Client: The target is a PqqD family protein from Streptomyces.

Target sequence: MTARYRRNDQIIDRVEPDGEYFLFNPITAKFNKLNRIAGLVWEVLGETHELDGLTDAVFKRVKGVDRSTLEADLRRLLDDMESRDLVVVDA

Starting binder: STLKEKEQNLKFATKLEALLKELDKMKEPTAEEVKKAVIDPLIAVMEGNKDLFEMMKESGYTPKKKFKTALEMLAQIKALVKAMIKVLNQ

A model of the two together, with the target as the first chain:
Amino acid sequence: MTARYRRNDQIIDRVEPDGEYFLFNPITAKFNKLNRIAGLVWEVLGETHELDGLTDAVFKRVKGVDRSTLEADLRRLLDDMESRDLVVVDA
Amino acid sequence: STLKEKEQNLKFATKLEALLKELDKMKEPTAEEVKKAVIDPLIAVMEGNKDLFEMMKESGYTPKKKFKTALEMLAQIKALVKAMIKVLNQ
């Protein structure tokens, strides 16, 4: 019943010194440059997480947002990343 | 396209031809070896020609299905690089 999120393992990634991620999908030939929050999510998804655990991991590393707001933002971000074939959702 | 754009496209095509030759030498690479070999050149080309993906789609490029092995990944990337070279040399 609870969705689990993980990286699409076919994505080729590179992290820049400033922490930005560049992701390339060799199947679709699409290139994605992630902003800092999306890059943090990508980094945390080096391990599979449910939304609650992912929110906890990100919440430790951001400021100025309450947890419920962050969780809602991360849900929208994860839906976007799934639509771009970057994240896989297992229900 | 401008003369400056054509010169830049030819430079990218030359870099991709060199990449293709290096990929042709890979016999039994791991997925990590393939990824490391291609990521920097591909990022450079994609950042230098933001319309390239659309130009490839207009020329009939269709990516293959998902791959399961490093050899399938290599084959898919070779096909991608060839399509890029074709469009850049148009």

Consultant: All structures and outcomes here are model predictions, not experimental findings.

Client: The first round makes the binder replacement Y61->I, at a loop residue with no steady target contact. What happens?

Consultant: Predicted binding is essentially unchanged, so the starting design remains the baseline. I61 finds no steady partner either. Elsewhere, binder M46 picks up target F22 and F31, and binder F53 trades target T28 and A29 for F24.

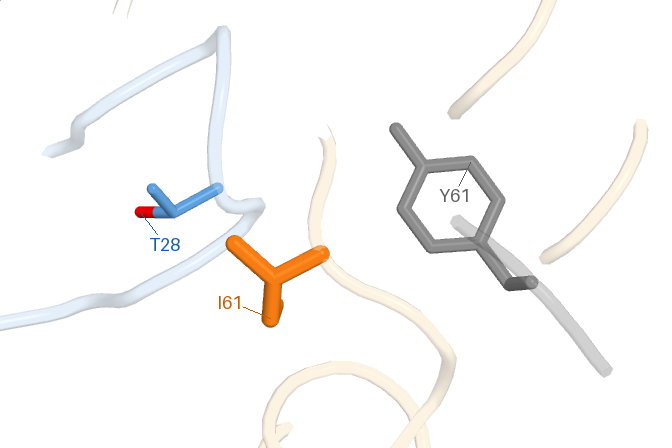
Y61->I near target T28, with the old binder laid onto the new pose, the old side chain gray, the new one orange and target residues blue. Here and below, any dashes link polar atoms that lie close in one sampled model; the text goes by what most predictions agree on, which may be fewer bonds.

Client: Next come K35->L, F53->R and K66->R. K35 hydrogen-bonds to the target's D9 backbone and touches its I12, F53 rests on target T28 and A29, and K66 meets target Q10.

Consultant: These are predicted to impair binding, and the baseline stays. No reliable pose emerges. Leucine cannot make lysine's side-chain hydrogen bond, which may contribute.

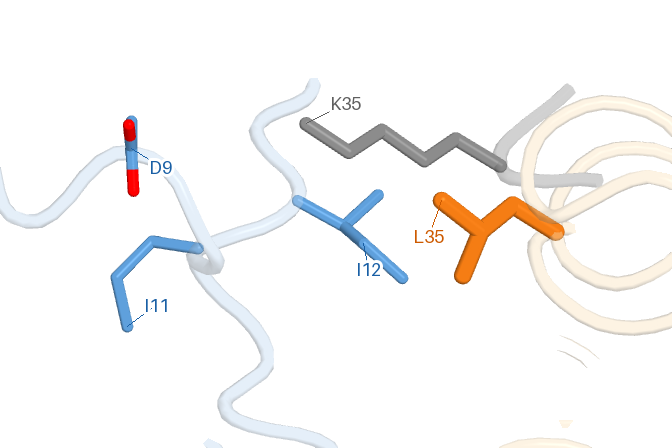
K35->L with target D9, I11 and I12.

Client: What about F53->H alone, in helix 3 against target T28 and A29?

Consultant: It is expected to enhance affinity and becomes the baseline. H53 lies against target K30. A smaller, polar ring may suit this fairly polar stretch better.

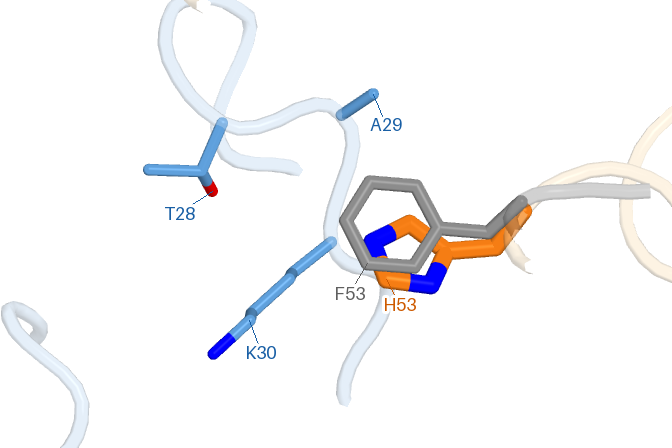
F53->H with target T28, A29 and K30.

Client: Now I43->Q, P63->K and I77->G. I43 sits against target R14, F22 and F31, P63 against target I27, and I77 against target P26.

Consultant: Expected affinity is sharply reduced, so none is kept. The binder cannot be placed with confidence. Three nonpolar contacts change together, and glycine may also loosen helix 4.

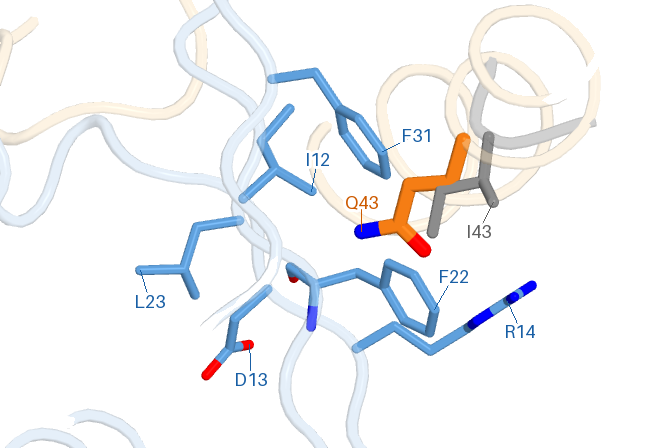
I43->Q laid onto the earlier pose, with target R14, F22 and F31.

Client: And L52->S with F67->L? L52 has no steady target contact. F67, in a loop, makes a backbone hydrogen bond to target Q10 and touches target Q10, P26 and I27.

Consultant: The pair is predicted to impair binding, and the baseline holds. L67 retains the hydrogen bond but stops packing against Q10. Binder Y61 gains a bond to the target's P26 backbone, while binder E47 loses target F31 and binder L80 loses P26. The lost packing may outweigh the gain.

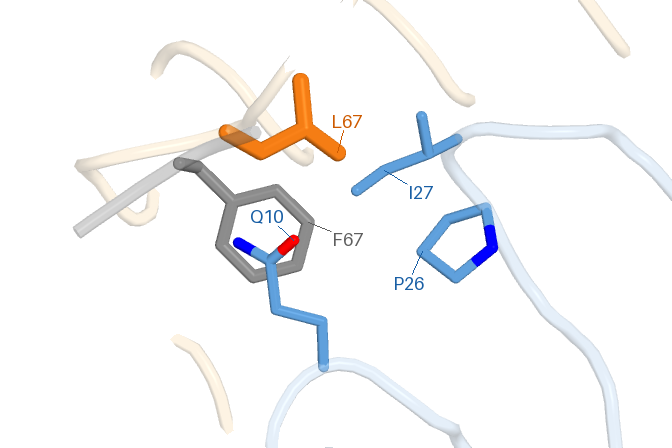
F67->L with target Q10, P26 and I27.

Client: This round combines I43->S, K66->I and F67->V. I43 covers target R14, F22 and F31; K66 and F67 both touch target Q10 and I27, and F67 also reaches target P26.

Consultant: They are expected to reduce affinity greatly and are dropped. There is no dependable pose to read, though serine is plausibly too small and polar for the aromatic patch.

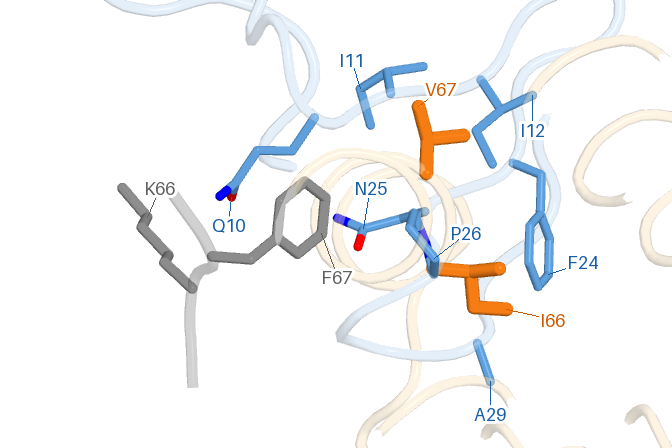
F67->V and K66->I laid onto the earlier pose, with target Q10, I12 and P26.

Client: How do H53->A and K66->M fare? H53 touches target K30, and K66 touches target Q10 and I27.

Consultant: Predicted binding is severely impaired, so both old residues stay. The placement is uncertain. Losing the ring or the charge could be responsible.

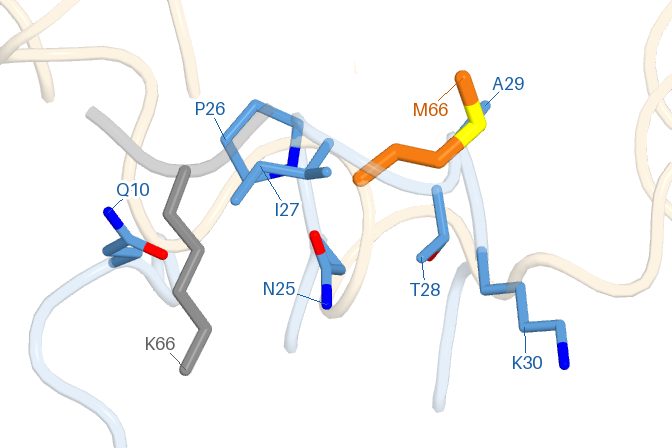
K66->M laid onto the earlier pose, with target Q10, P26 and I27.

Client: What does L52->S do by itself, given that L52 has no steady target partner?

Consultant: It is predicted to impair binding, leaving the baseline as it is. S52 makes no steady contact either. Binder I39, M46 and M56 gain target D13, F24 and A29 respectively, while binder L80 loses target P26. These shifts do not clearly explain the result.

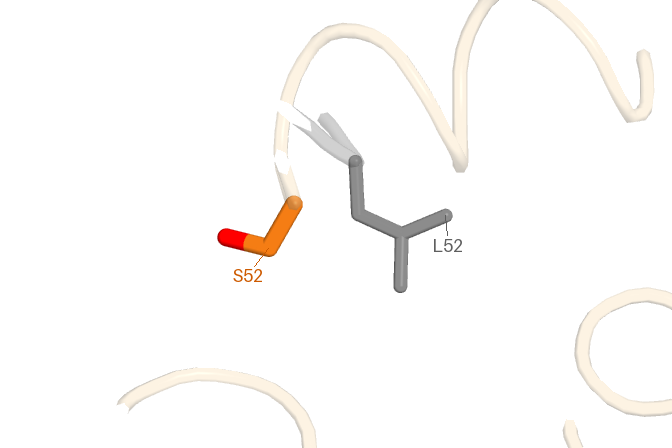
L52->S, with no target residue close enough to draw.

Client: Next are N49->G, L52->S and F67->L. Neither loop residue N49 nor L52 steadily touches the target, while F67 engages target Q10, P26 and I27.

Consultant: Together they are predicted to improve binding greatly, and all three enter the baseline. S52 now hydrogen-bonds to the target's A29 backbone. Binder H53 bonds to the target's T28 backbone and pairs backbone to backbone with A29. L67 keeps the Q10 bond and the P26 and I27 contacts. Binder V38 gains target I12, and binder E47 loses target F31.

The other two replacements fare worse without N49->G, so glycine makes the difference in this combination. It has no steady target contact, but probably lets the loop turn so that helix 3 meets the target's backbone.

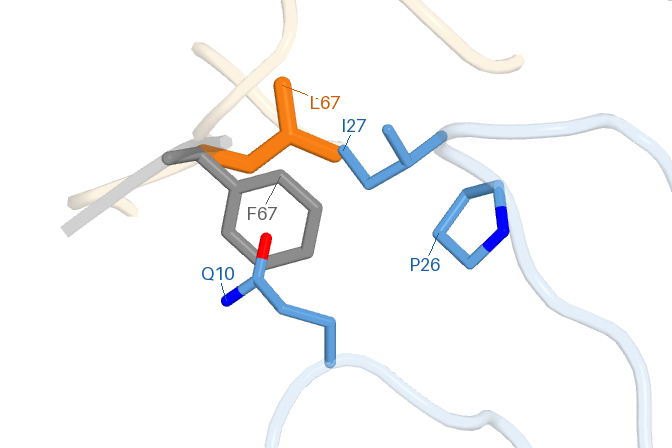
F67->L with target Q10, P26 and I27.

Client: Then I43->V and I77->L? I43 contacts target R14, F22 and F31, while I77 now only grazes target I12, F24 and P26.

Consultant: This pair is expected to enhance affinity and is carried forward. V43 keeps the same partners, and L77 settles against I12 and P26. Leucine's shape may fit that nonpolar surface better, although neither replacement appears alone.

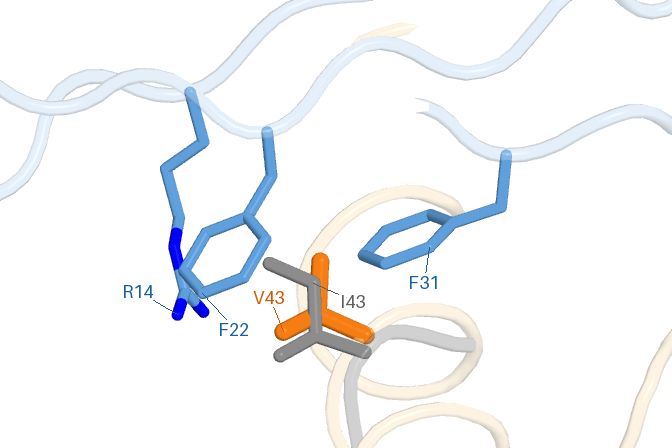
I43->V with target R14, F22 and F31.

Client: Consider K35->L with P63->T. K35 bonds to the target's D9 backbone and touches its I12; P63 leans on target I27.

Consultant: They are predicted to impair binding markedly and are set aside. No trustworthy pose results. Losing lysine's hydrogen bond or proline's hold on the loop shape could explain it.

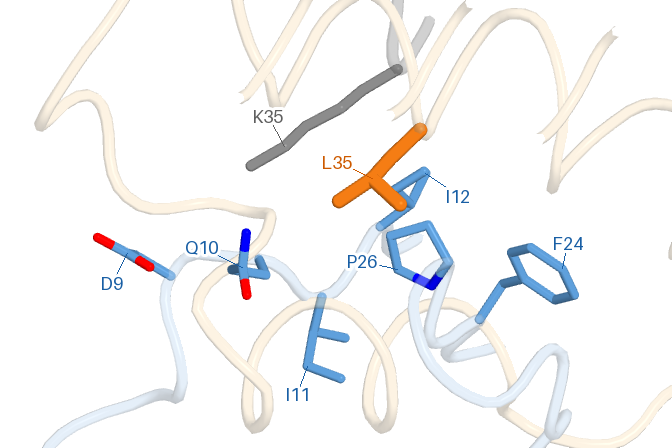
K35->L laid onto the earlier pose, with target D9, Q10 and I12.

Client: What of K64->L and K65->M, at loop lysines that only brush target I27?

Consultant: Expected affinity is much reduced, so the lysines remain. The pose is unresolved, and such light contacts do not explain the loss. Greasy side chains may disturb a loop that prefers water.

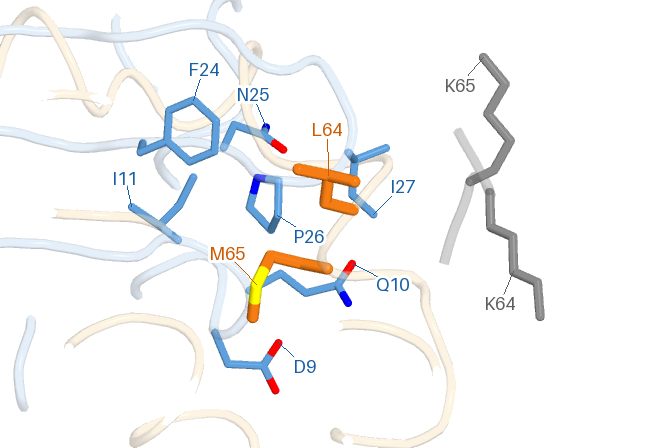
K65->M and K64->L laid onto the earlier pose, with target Q10, P26 and I27.

Client: Now K35->V and L80->Y. K35 engages target D9 and I12, and L80, in helix 4, lies on target F24 and P26.

Consultant: These are predicted to impair binding heavily, and the baseline stands. The complex is not confidently modelled. Valine cannot supply the bond to D9, and tyrosine may crowd the surface; either could matter.

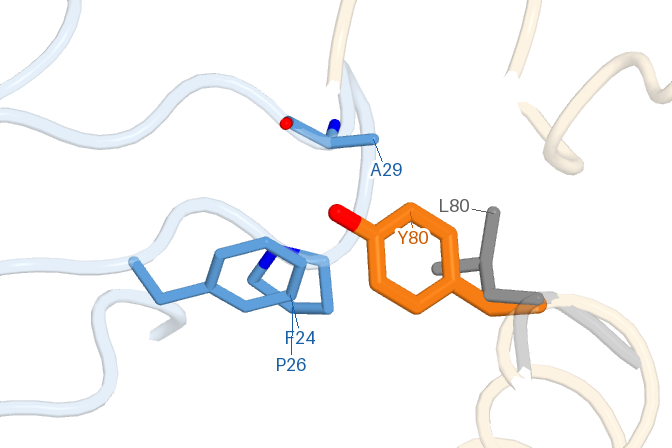
L80->Y laid onto the earlier pose, with target F24, P26 and A29.

Client: And V43->A with E47->W, both in helix 2? V43 touches target R14, F22 and F31, and E47 touches target F22.

Consultant: A large reduction in affinity is expected, so neither is adopted. A43 only skims F31, and W47 gains no partner beyond F22. Binder V38 and L77 lose target I12, and binder L80 trades target P26 for A29. Alanine probably underfills the patch, though tryptophan's bulk may also shift the helix.

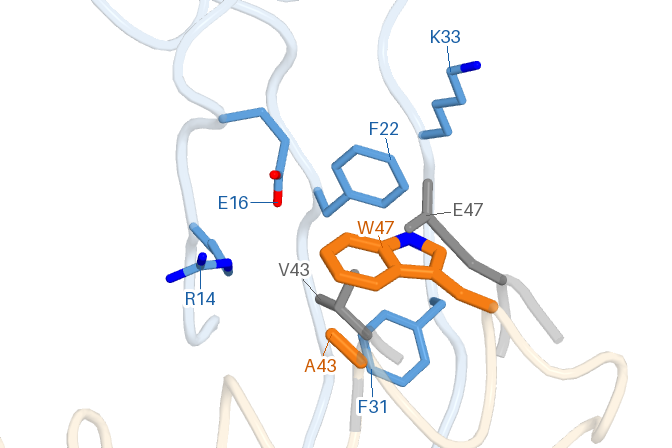
V43->A and E47->W with target R14, F22 and F31.

Client: How about E47->P and L77->E? E47 meets target F22, and L77 meets target I12 and P26.

Consultant: They are predicted to impair binding strongly and are discarded. With no credible pose, the reasons are guesses: proline may break helix 2, and glutamate would put a charge against nonpolar residues.

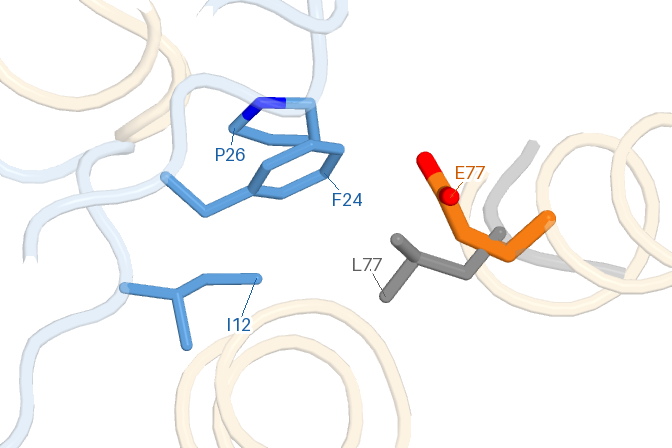
L77->E laid onto the earlier pose, with target I12, F24 and P26.

Client: Take L67->M, L77->F and L80->F. All three leucines touch target P26. L67 also engages target Q10 and I27, L77 target I12, and L80 target F24.

Consultant: The set is expected to reduce affinity substantially, so the leucines stay. M67 keeps the backbone bond to Q10 but loses I27. F77 adds F24, F80 trades P26 for target A29, and binder V38 loses I12. The larger rings may prop the surfaces apart, but no single replacement can be blamed.

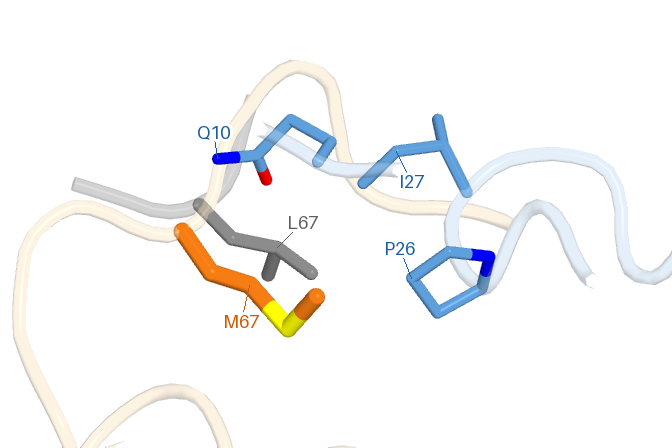
L67->M with target Q10, P26 and I27.

Client: Which design comes out best overall?

Consultant: The one carrying I43->V, N49->G, L52->S, F53->H, F67->L and I77->L. These are predicted to improve binding greatly over the start, with a confidently modelled interface.

Final binder: STLKEKEQNLKFATKLEALLKELDKMKEPTAEEVKKAVIDPLVAVMEGGKDSHEMMKESGYTPKKKLKTALEMLAQLKALVKAMIKVLNQ

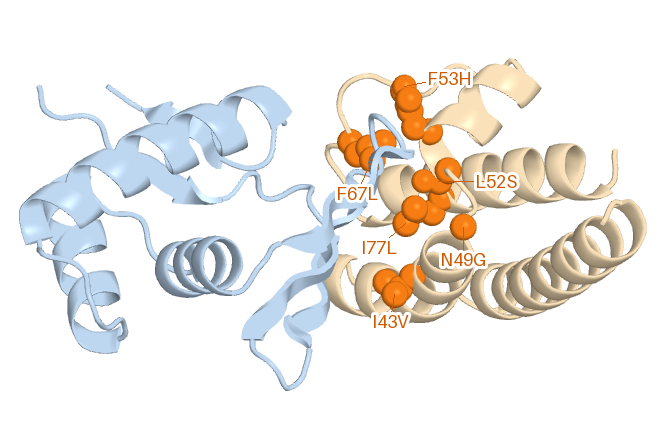
The whole final complex, with the target pale blue, the binder pale orange and side chains that differ from the start as orange spheres.

Client: So what does this target want from a binder?

Consultant: The predictions favor medium-sized nonpolar side chains over its strands and neighboring loop. Binder V43 covers target R14, F22 and F31; binder V38, I39 and L77 gather on target I12; binder L42 and L80 cover target F24; and binder P63 and L67 meet the target's P26–I27 stretch.

They also favor polar anchors. Binder K35 and Q76 bond to the target backbone at D9 and P26, and binder D40 forms a salt bridge with target R14, though D40 and Q76 are never varied. Binder S52 and H53 bond to the target's T28–A29 backbone when binder G49 accompanies them.

They disfavor binder S52 without that glycine. On evidence from combined replacements only, they also disfavor losing the lysines at binder positions 35 and 64 to 66, a tiny or polar residue at 43, proline in helix 2, glycine or charge at 77, and aromatic rings at 77 and 80.